The target is a predicted transcriptional regulator from bacteria of the Terrabacteria group. The site approached by the binder, an antibody Fv, spans β-strands and the loops and helices around them.

Target sequence: MSKIKHLPDAELEIMNALWDADAPLTAAELETALPGPPRARTTLLTLLARLEEKGCVTREKQGRGYLYTAALTRAAYLPAESRSLWGRLFGGSPRNFVAALAETDTLTDADIDELAEYLEELKKERK

Starting Fv: VH: QVQLVQSGAEVKKPGASVKVSCKAFGYTSIRYFMHWVRQAPGQGLEWVGWIYIDKGYTNYAQKFQGRVTMTRDTSISTAYMELSRLRSDDTAVYYCARQNRRSRSLDIWGQGTMVTVSS VL: DIQMTQSPSSVSASVGDRVTIACRASESIGFLVNWYQQRPGKAPQLLIYAADDLQSGVPSRFSGSGSGTDFTLTINSLQPEDFATYYCQQYKISPSTFGGGTKLEIK

Co-folded model of the target and the binder:
């Protein structure tokens, strides 16, 4: 079972940005990484404080500001039922999932490049 | 296999500086934190700080602010910790440890570097 | 700073015993706790991360539990190789802090 079962949409957007960056981000860098229109800095900081209280984000002082890092992993957030459905629907095969996305023409060239880069980084870490 | 190999033992006089190195083998990504943790003889673990290898960001425990400098050279996969104005209570084994990107834990540790400060 | 208080500071136990080591944070840290084992003369080794997740390769006789301020490490069926010092670590708030350690001695 995940340590956190559910996050409001605004908080989940922040977590997705942190998970995608896979690096510590300043509030300014996080603003740039978030989708859609810019939010007020105060709104972003309020959401980060809520995530910090929940244990989803940690912050570290850097100069006059902070660096923010995800403490809760994407895998730990995913519900057990979603992982079970993943297994049943795609036979536990990441290849089958990617193939299904490709068949629906939902993968852009940029998406493919990102996946390839990520897979190469994973291979390096697993050595 | 991922491995961290540290520089050898150092003996220093009070007031001197020491620079400990930590070379990473089997791991070519630079997108990770390297932590430094020390342990005085017969004592527990004490966090000194971290460096984020890619961008060189650092964060130090307040106790060490102004005396510690963490750097890295990505071309040779090596991180460094320099501690200045040494005192006898800085005598400790200094460990480097890699933070796991997924778990935020220190999953790979160097063998430790003994730094002895004596008059 | 968050203080991590470990208890007991040492414990003597026999092979086959069940041992529980406690760690208490001075304020709530959610689940942001790791546990390490340090054998004499060796670097620490990760046992448990995120309060209760077992690190790959760690025997299943080790388990972690707790959230908020109170955490435990449990060793079921103690083995001779488990005599070591055990440390908890919080990573919610900088500076990251370790507990004072619990030395486990085999009777």
């Amino acid at each position: 079972m995940s340590k956190i079962k559910h996050l409001p949409d605004a908080e989940l957007e922040i977590m997705n940005a942190l998970w995608d960056a896979d690096a510590p981000l300043t509030a300014a860098e996080l603003e740039t990484a978030l989708p859609g229109p810019p939010r007020a800095r105060t709104t972003l900081l309020t959401l980060l404080a809520r995530l910090e209280e929940k244990g989803c984000v940690t912050r570290e002082k850097q100069g006059r500001g902070y660096l923010y890092t995800a403490a809760l992993t994407r895998a730990a957030y995913l519900p057990a039922e979603s992982r079970s459905l993943w297994g049943r629907l795609f036979g536990g095969s990441p290849r089958n999932f990617v193939a299904a996305l490709a068949e629906t023409d939902t993968l852009t060239d940029a998406d493919i490049d990102e996946l390839a880069e990520y897979l190469e980084e994973l291979k390096k870490e697993r050595k | 296999q991922v491995q961290l190999v540290q520089s050898g033992a150092e003996v220093k006089k009070p007031g001197a500086s020491v620079k400990v190195s930590c070379k990473a083998f089997g791991y070519t990504s630079i997108r990770y934190f390297m932590h430094w943790v020390r342990q005085a003889p017969g004592q527990g673990l004490e966090w000194v700080g971290w460096i984020y290898i890619d961008k060189g960001y650092t964060n130090y425990a307040q106790k060490f602010q102004g005396r510690v400098t963490m750097t890295r050279d990505t071309s040779i996969s090596t991180a460094y910790m320099e501690l200045s104005r040494l005192r006898s209570d800085d005598t400790a084994v200094y460990y480097c440890a890699r933070q796991n990107r997924r778990s935020r834990s220190l999953d790979i540790w160097g063998q430790g570097t003994m730094v002895t400060v004596s008059s | 700073d968050i203080q991590m208080t470990q208890s007991p500071s040492s414990v003597s136990a026999s092979v086959g015993d069940r041992v529980t080591i406690a760690c208490r944070a001075s304020e709530s840290i959610g689940f942001l706790v790791n546990w390490y084992q340090q054998r004499p003369g060796k670097a620490p080794q990760l046992l448990i991360y995120a309060a209760d997740d077992l690190q790959s390769g760690v025997p299943s006789r080790f388990s972690g539990s707790g959230s908020g301020t109170d955490f435990t490490l449990t060793i079921n069926s103690l083995q001779p190789e488990d005599f070591a010092t055990y440390y908890c670590q919080q990573y919610k708030i900088s500076p990251s802090t370790f507990g004072g350690g619990t030395k486990l001695e085999i009777k």

All structures here are computed, and changes in binding are judged from those models rather than measured at the bench. Each mutant is compared with the parent, the best design so far. Antibody residues are marked VH or VL and numbered sequentially along each chain; unmarked residues are the target's.

## VH 101

What does VH Arg101Pro do to a CDR-H3 arginine's hold on target Asp22, Glu121 and Glu125, all reached through salt bridges?

Predicted affinity falls, and the mutant cannot be placed reliably on the target. Proline has no charge, and this parent probably depends on those salt bridges.

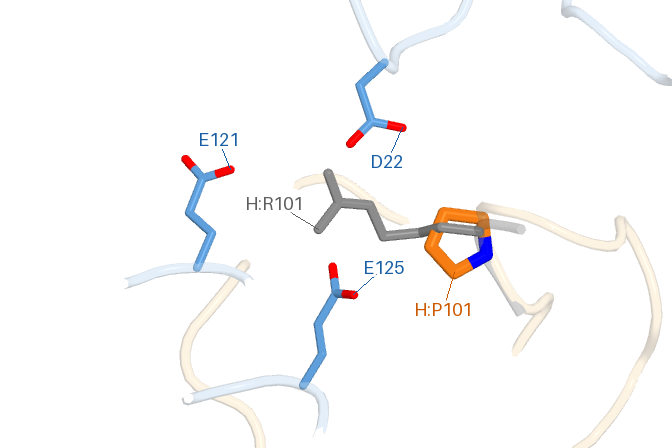
VH Arg101Pro overlaid on the parent's pose, with the old side chain gray, the new one orange, and target Asp22, Glu121 and Glu125 blue. The close-ups each come from a single predicted structure, whose polar contacts are dashed; the text follows the consensus of the predictions, so the two can differ.

## VH 31 and VL 52

VH Arg31 hydrogen-bonds to the backbone of target Ala21, and VL Asp52 forms a salt bridge with Lys3. How do VH Arg31Tyr and VL Asp52Asn fare together?

The mutant is a poorer predicted binder, with an uncertain pose. Each swap removes a charge, and either could be responsible.

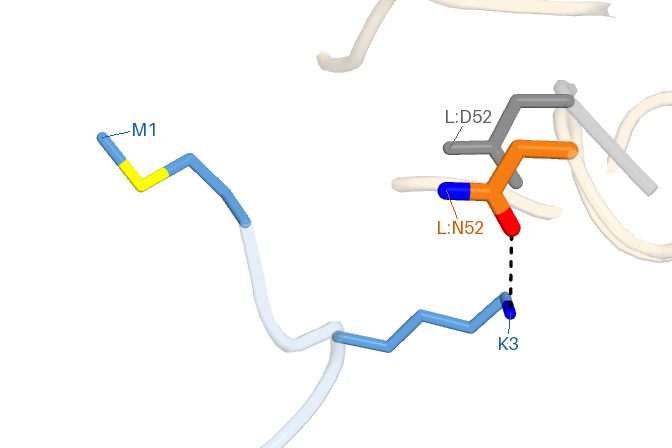
VL Asp52Asn beside target Met1 and Lys3.

## VH 31 and VL 32

What if VH Arg31Gln, at that same backbone contact, accompanies VL Leu32Met, whose leucine rests against target Gly55 and Ala71?

The pair is expected to reduce affinity. No dependable complex emerges, so contacts cannot tell whether the shorter glutamine or the more flexible methionine matters.

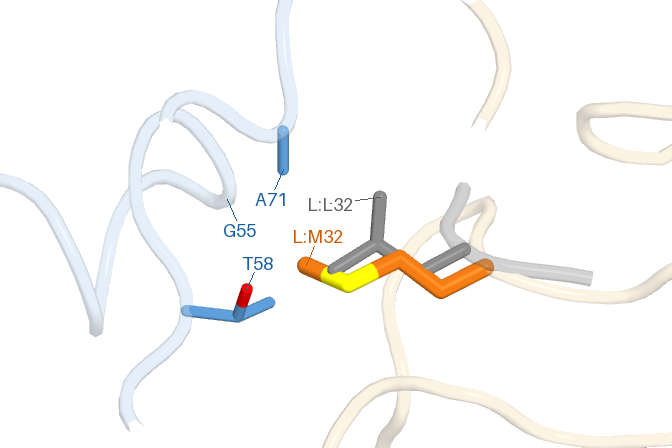
VL Leu32Met with target Gly55, Thr58 and Ala71.

## VH 33 and VL 31

VH Phe33 lies against target Pro24, and VL Phe31 against Lys3, Gly55 and Leu72. What follows from VH Phe33Ile with VL Phe31Gln?

Predicted affinity drops, and the binding geometry is unresolved. Removing two flat rings plausibly costs nonpolar packing.

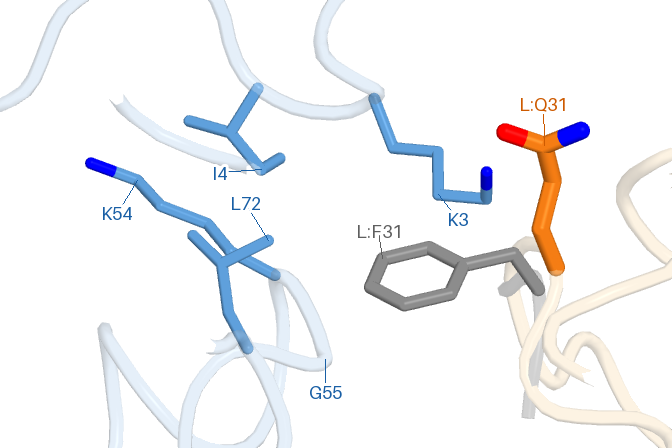
VL Phe31Gln overlaid on the parent's pose, near target Lys3, Gly55 and Leu72.

## VH 27 and VH 57

How does the Fv respond to VH Tyr27Asn and VH Tyr57Ser, when the first tyrosine touches target Glu125 and the second Pro24, Gln62 and Leu67?

It becomes a poorer predicted binder and has no trustworthy pose. Small polar side chains probably cannot cover the surface the tyrosines do.

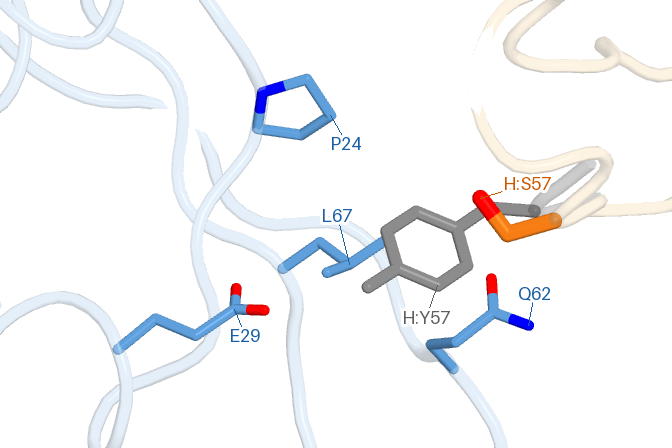
VH Tyr57Ser overlaid on the parent's pose, near target Pro24, Gln62 and Leu67.

## VH 57 and VH 104

VH Tyr57Glu replaces that second tyrosine, while VH Arg104Lys replaces an arginine that hydrogen-bonds to target Thr58 and touches Thr69. What is the effect?

These swaps are expected to reduce affinity, and the new contacts are unclear. Glutamate may suit nonpolar Pro24 and Leu67 poorly, or lysine may miss arginine's hydrogen bond.

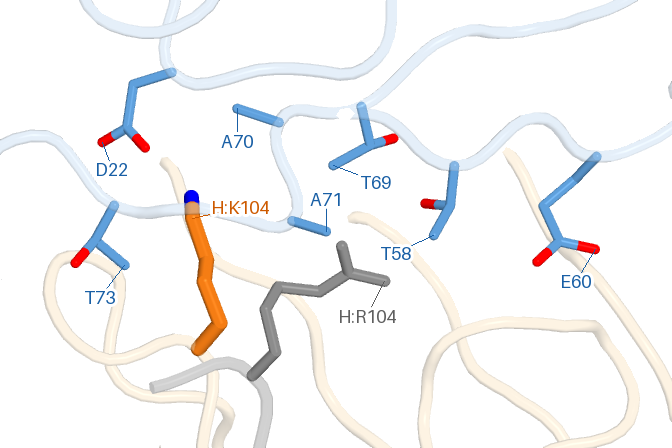
VH Arg104Lys among target Thr58, Glu60 and Thr69.

## VH 101 and VL 31

What about VH Arg101Tyr, at the salt bridges to target Asp22, Glu121 and Glu125, plus VL Phe31Ser, at the ring covering Lys3, Gly55 and Leu72?

Predicted affinity falls, so the starting design remains the parent. Without a reliable pose, lost charge pairing and lost packing are only plausible causes.

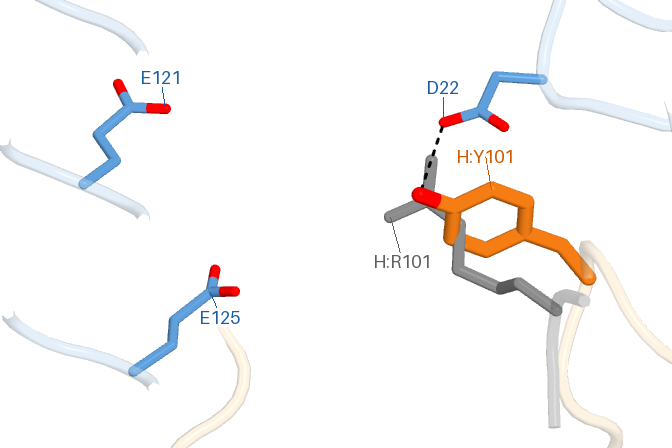
VH Arg101Tyr with target Asp22, Glu121 and Glu125.

## VH 55 and VL 30

VH Lys55 forms a salt bridge with target Glu29, whereas VL Gly30 has no lasting contact. What happens with VH Lys55Thr and VL Gly30Ile?

The mutant is a far better predicted binder and becomes the parent. VH Thr55 hydrogen-bonds to target Gln62, and VL Ile30 settles against Lys54 and Gly55. The pose shifts: VH Arg31 leaves Ala21 to touch Ala23, bond to the Pro24 backbone and take over the Glu29 salt bridge. VH Tyr52 lets go of Ala23, and VH Tyr57 of Leu67. Added packing and rearranged polar contacts may both help, though neither swap can be credited alone.

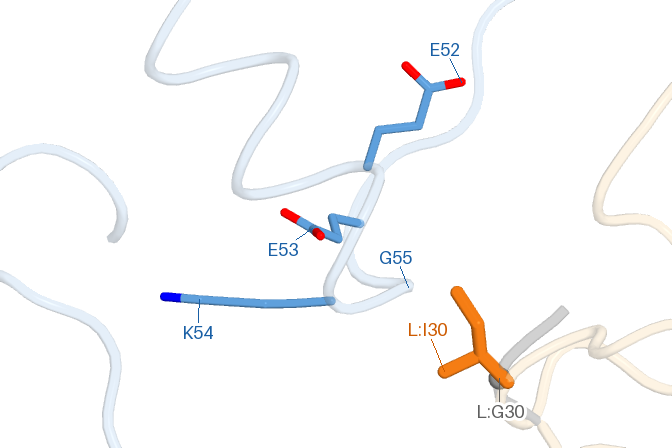
VL Gly30Ile beside target Glu52, Glu53, Lys54 and Gly55.

## VH 52 and VL 52

VH Tyr52 now sits against target Pro24 and Leu67, and VL Asp52 pairs with Lys3. Where do VH Tyr52Asn and VL Asp52Trp lead?

They are expected to reduce affinity. VH Asn52 hydrogen-bonds to Gln62, VL Trp52 lies against Met1 and Lys3, and VL Ala50 also reaches Lys3. These gains apparently fail to repay the lost tyrosine packing and salt bridge.

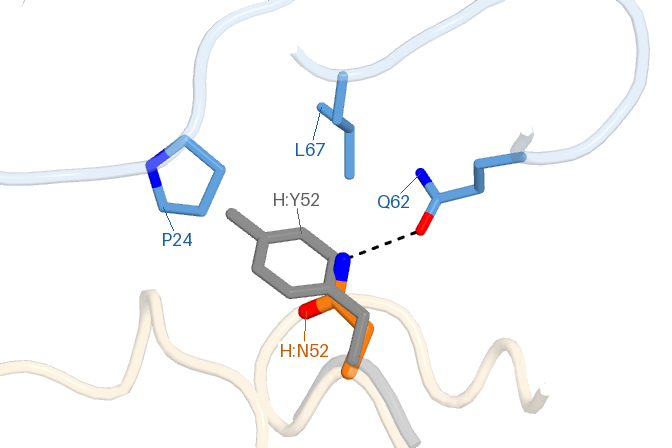
VH Tyr52Asn with target Pro24, Gln62 and Leu67.

## VH 50 and VL 91

VH Trp50 touches and hydrogen-bonds to target Glu60, and VL Tyr91 does likewise with Ala71, bonding to its backbone. What comes of VH Trp50Lys with VL Tyr91His?

Predicted affinity falls sharply, leaving no convincing pose. Lysine could in principle pair with Glu60, but charge may be a poor substitute for a broad, rigid ring. The histidine's share is unknown.

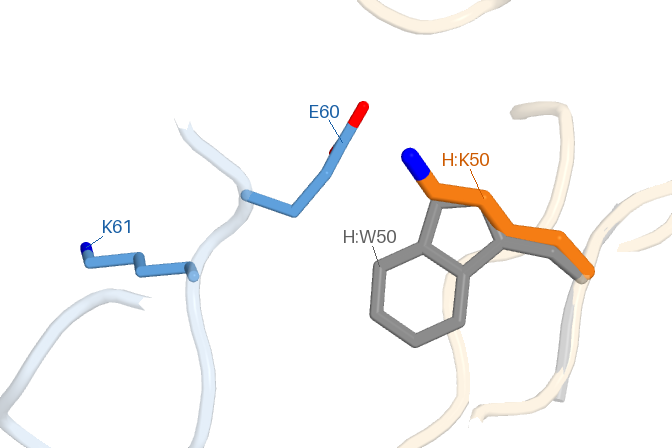
VH Trp50Lys overlaid on the parent's pose, beside target Glu60 and Lys61.

## VH 33 and VH 55

How do VH Phe33Gly and VH Thr55Glu fare, given that the phenylalanine contacts target Pro24, Glu60 and Leu67 and the threonine bonds to Gln62?

The result is a poorer predicted binder. Neither new residue holds a consistent contact, which likely explains the decline. Elsewhere, VH Tyr57 loses Gly63 and VL Asp52 its packing against Lys3, while VH Gln1 reaches Lys127 and VH Asn59 bonds to Glu60.

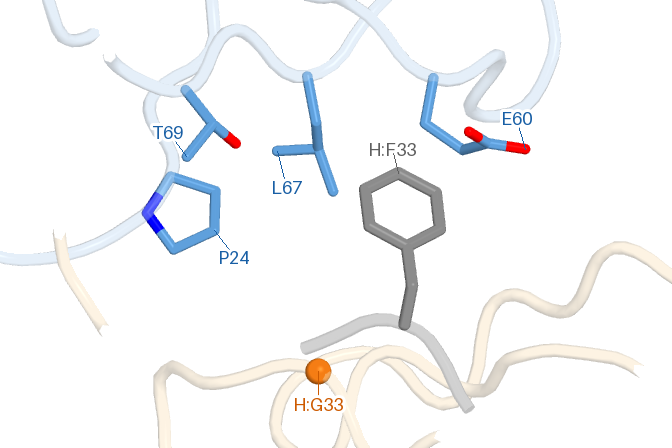
VH Phe33Gly with target Pro24, Glu60, Leu67 and Thr69.

## VL 91

VL Tyr91 leans on target Ala71 and bonds to its backbone. What does VL Tyr91Ala do by itself?

It is expected to enhance affinity and is carried forward. The alanine only grazes Thr58, while VH Arg104 loses its contact with Thr69 and VL Leu32 with Gly55. The contacts do not explain the gain; perhaps the smaller side chain relieves crowding.

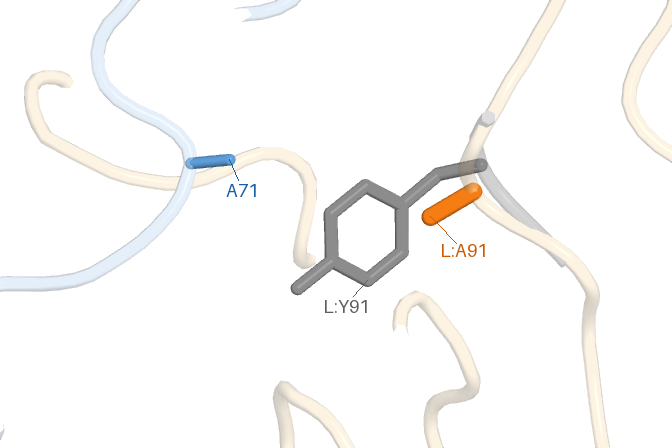
VL Tyr91Ala beside target Ala71.

## VH 33 and VH 52

In this parent, VH Phe33 meets target Pro24 and Glu60, and VH Tyr52 meets Pro24, Gln62 and Leu67. What changes with VH Phe33Ile and VH Tyr52Trp?

Predicted affinity falls. The tryptophan keeps Pro24 and Leu67 and hydrogen-bonds to Gln62, but the isoleucine merely brushes Glu60. VH Tyr57 gains a bond to the Gly63 backbone, and VL Phe31 reaches Leu72. Thinner packing at VH 33 may outweigh these additions, although that swap is never tested alone.

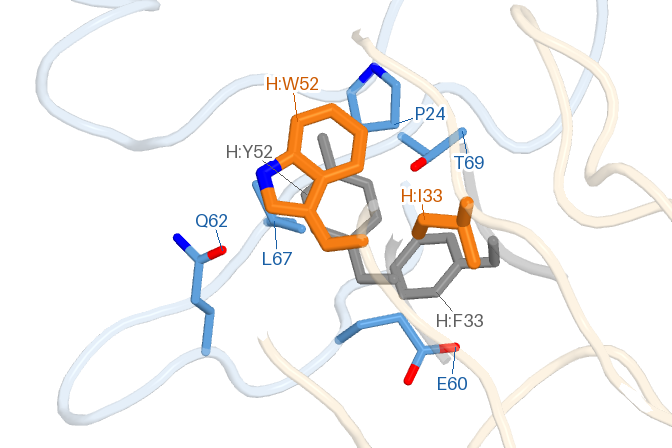
VH Tyr52Trp and VH Phe33Ile with target Pro24, Glu60, Gln62 and Leu67.

## VH 101 and VH 104

VH Arg101 now forms a salt bridge only with target Asp22, while VH Arg104 pairs with Glu60 and touches Thr58. What do VH Arg101Pro and VH Arg104Val do together?

Predicted affinity rises, and both swaps are kept. VH Pro101 rests against Asp22 and VH Val104 against Thr58, without either salt bridge. Proline lowers predicted affinity in the starting design, so context seems to matter: the arginine has fewer partners to lose here, and the compact valine may contribute.

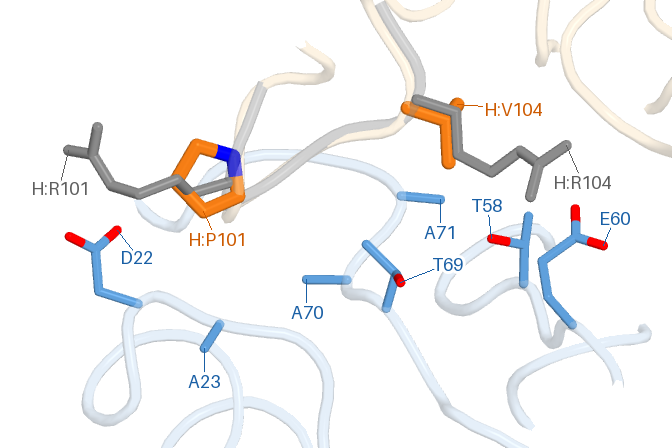
VH Arg104Val and VH Arg101Pro with target Asp22, Thr58 and Glu60.

## The design and its interface

This mutant is the best overall and a far better predicted binder than the start, with a confidently modelled interface. It carries VH Lys55Thr, VH Arg101Pro, VH Arg104Val, VL Gly30Ile and VL Tyr91Ala.

Final Fv: VH: QVQLVQSGAEVKKPGASVKVSCKAFGYTSIRYFMHWVRQAPGQGLEWVGWIYIDTGYTNYAQKFQGRVTMTRDTSISTAYMELSRLRSDDTAVYYCARQNPRSVSLDIWGQGTMVTVSS VL: DIQMTQSPSSVSASVGDRVTIACRASESIIFLVNWYQQRPGKAPQLLIYAADDLQSGVPSRFSGSGSGTDFTLTINSLQPEDFATYYCQQAKISPSTFGGGTKLEIK

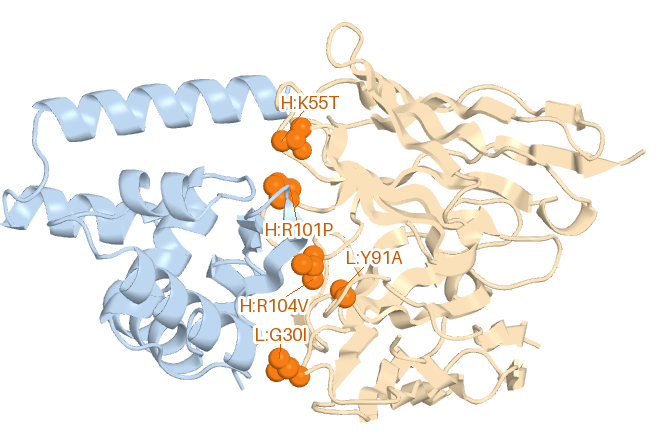
The final complex, with the target pale blue, the Fv pale orange and side chains that differ from the start as orange spheres.

What does this target want from a binder?

The predictions favor aromatic rings at VH 33, 50, 52 and 57 over target Pro24, Glu60, Gln62 and Leu67, with a small hydrogen-bonding residue at VH 55. They favor nonpolar bulk at VL 30 and 31 around Gly55, and complementary charges: VH Arg31 for Glu29, VH Arg102 for Asp22, and VL Asp52 and VL Asp53 for Lys3. Alanine is preferred to tyrosine at VL 91, and proline with valine suits VH 101 and 104 once the other swaps are present.

The predictions argue against stripping the VH aromatic cluster or VL Phe31, or neutralizing VH Arg31 or VL Asp52. Those cautions rest on paired swaps, so each position's own weight remains uncertain.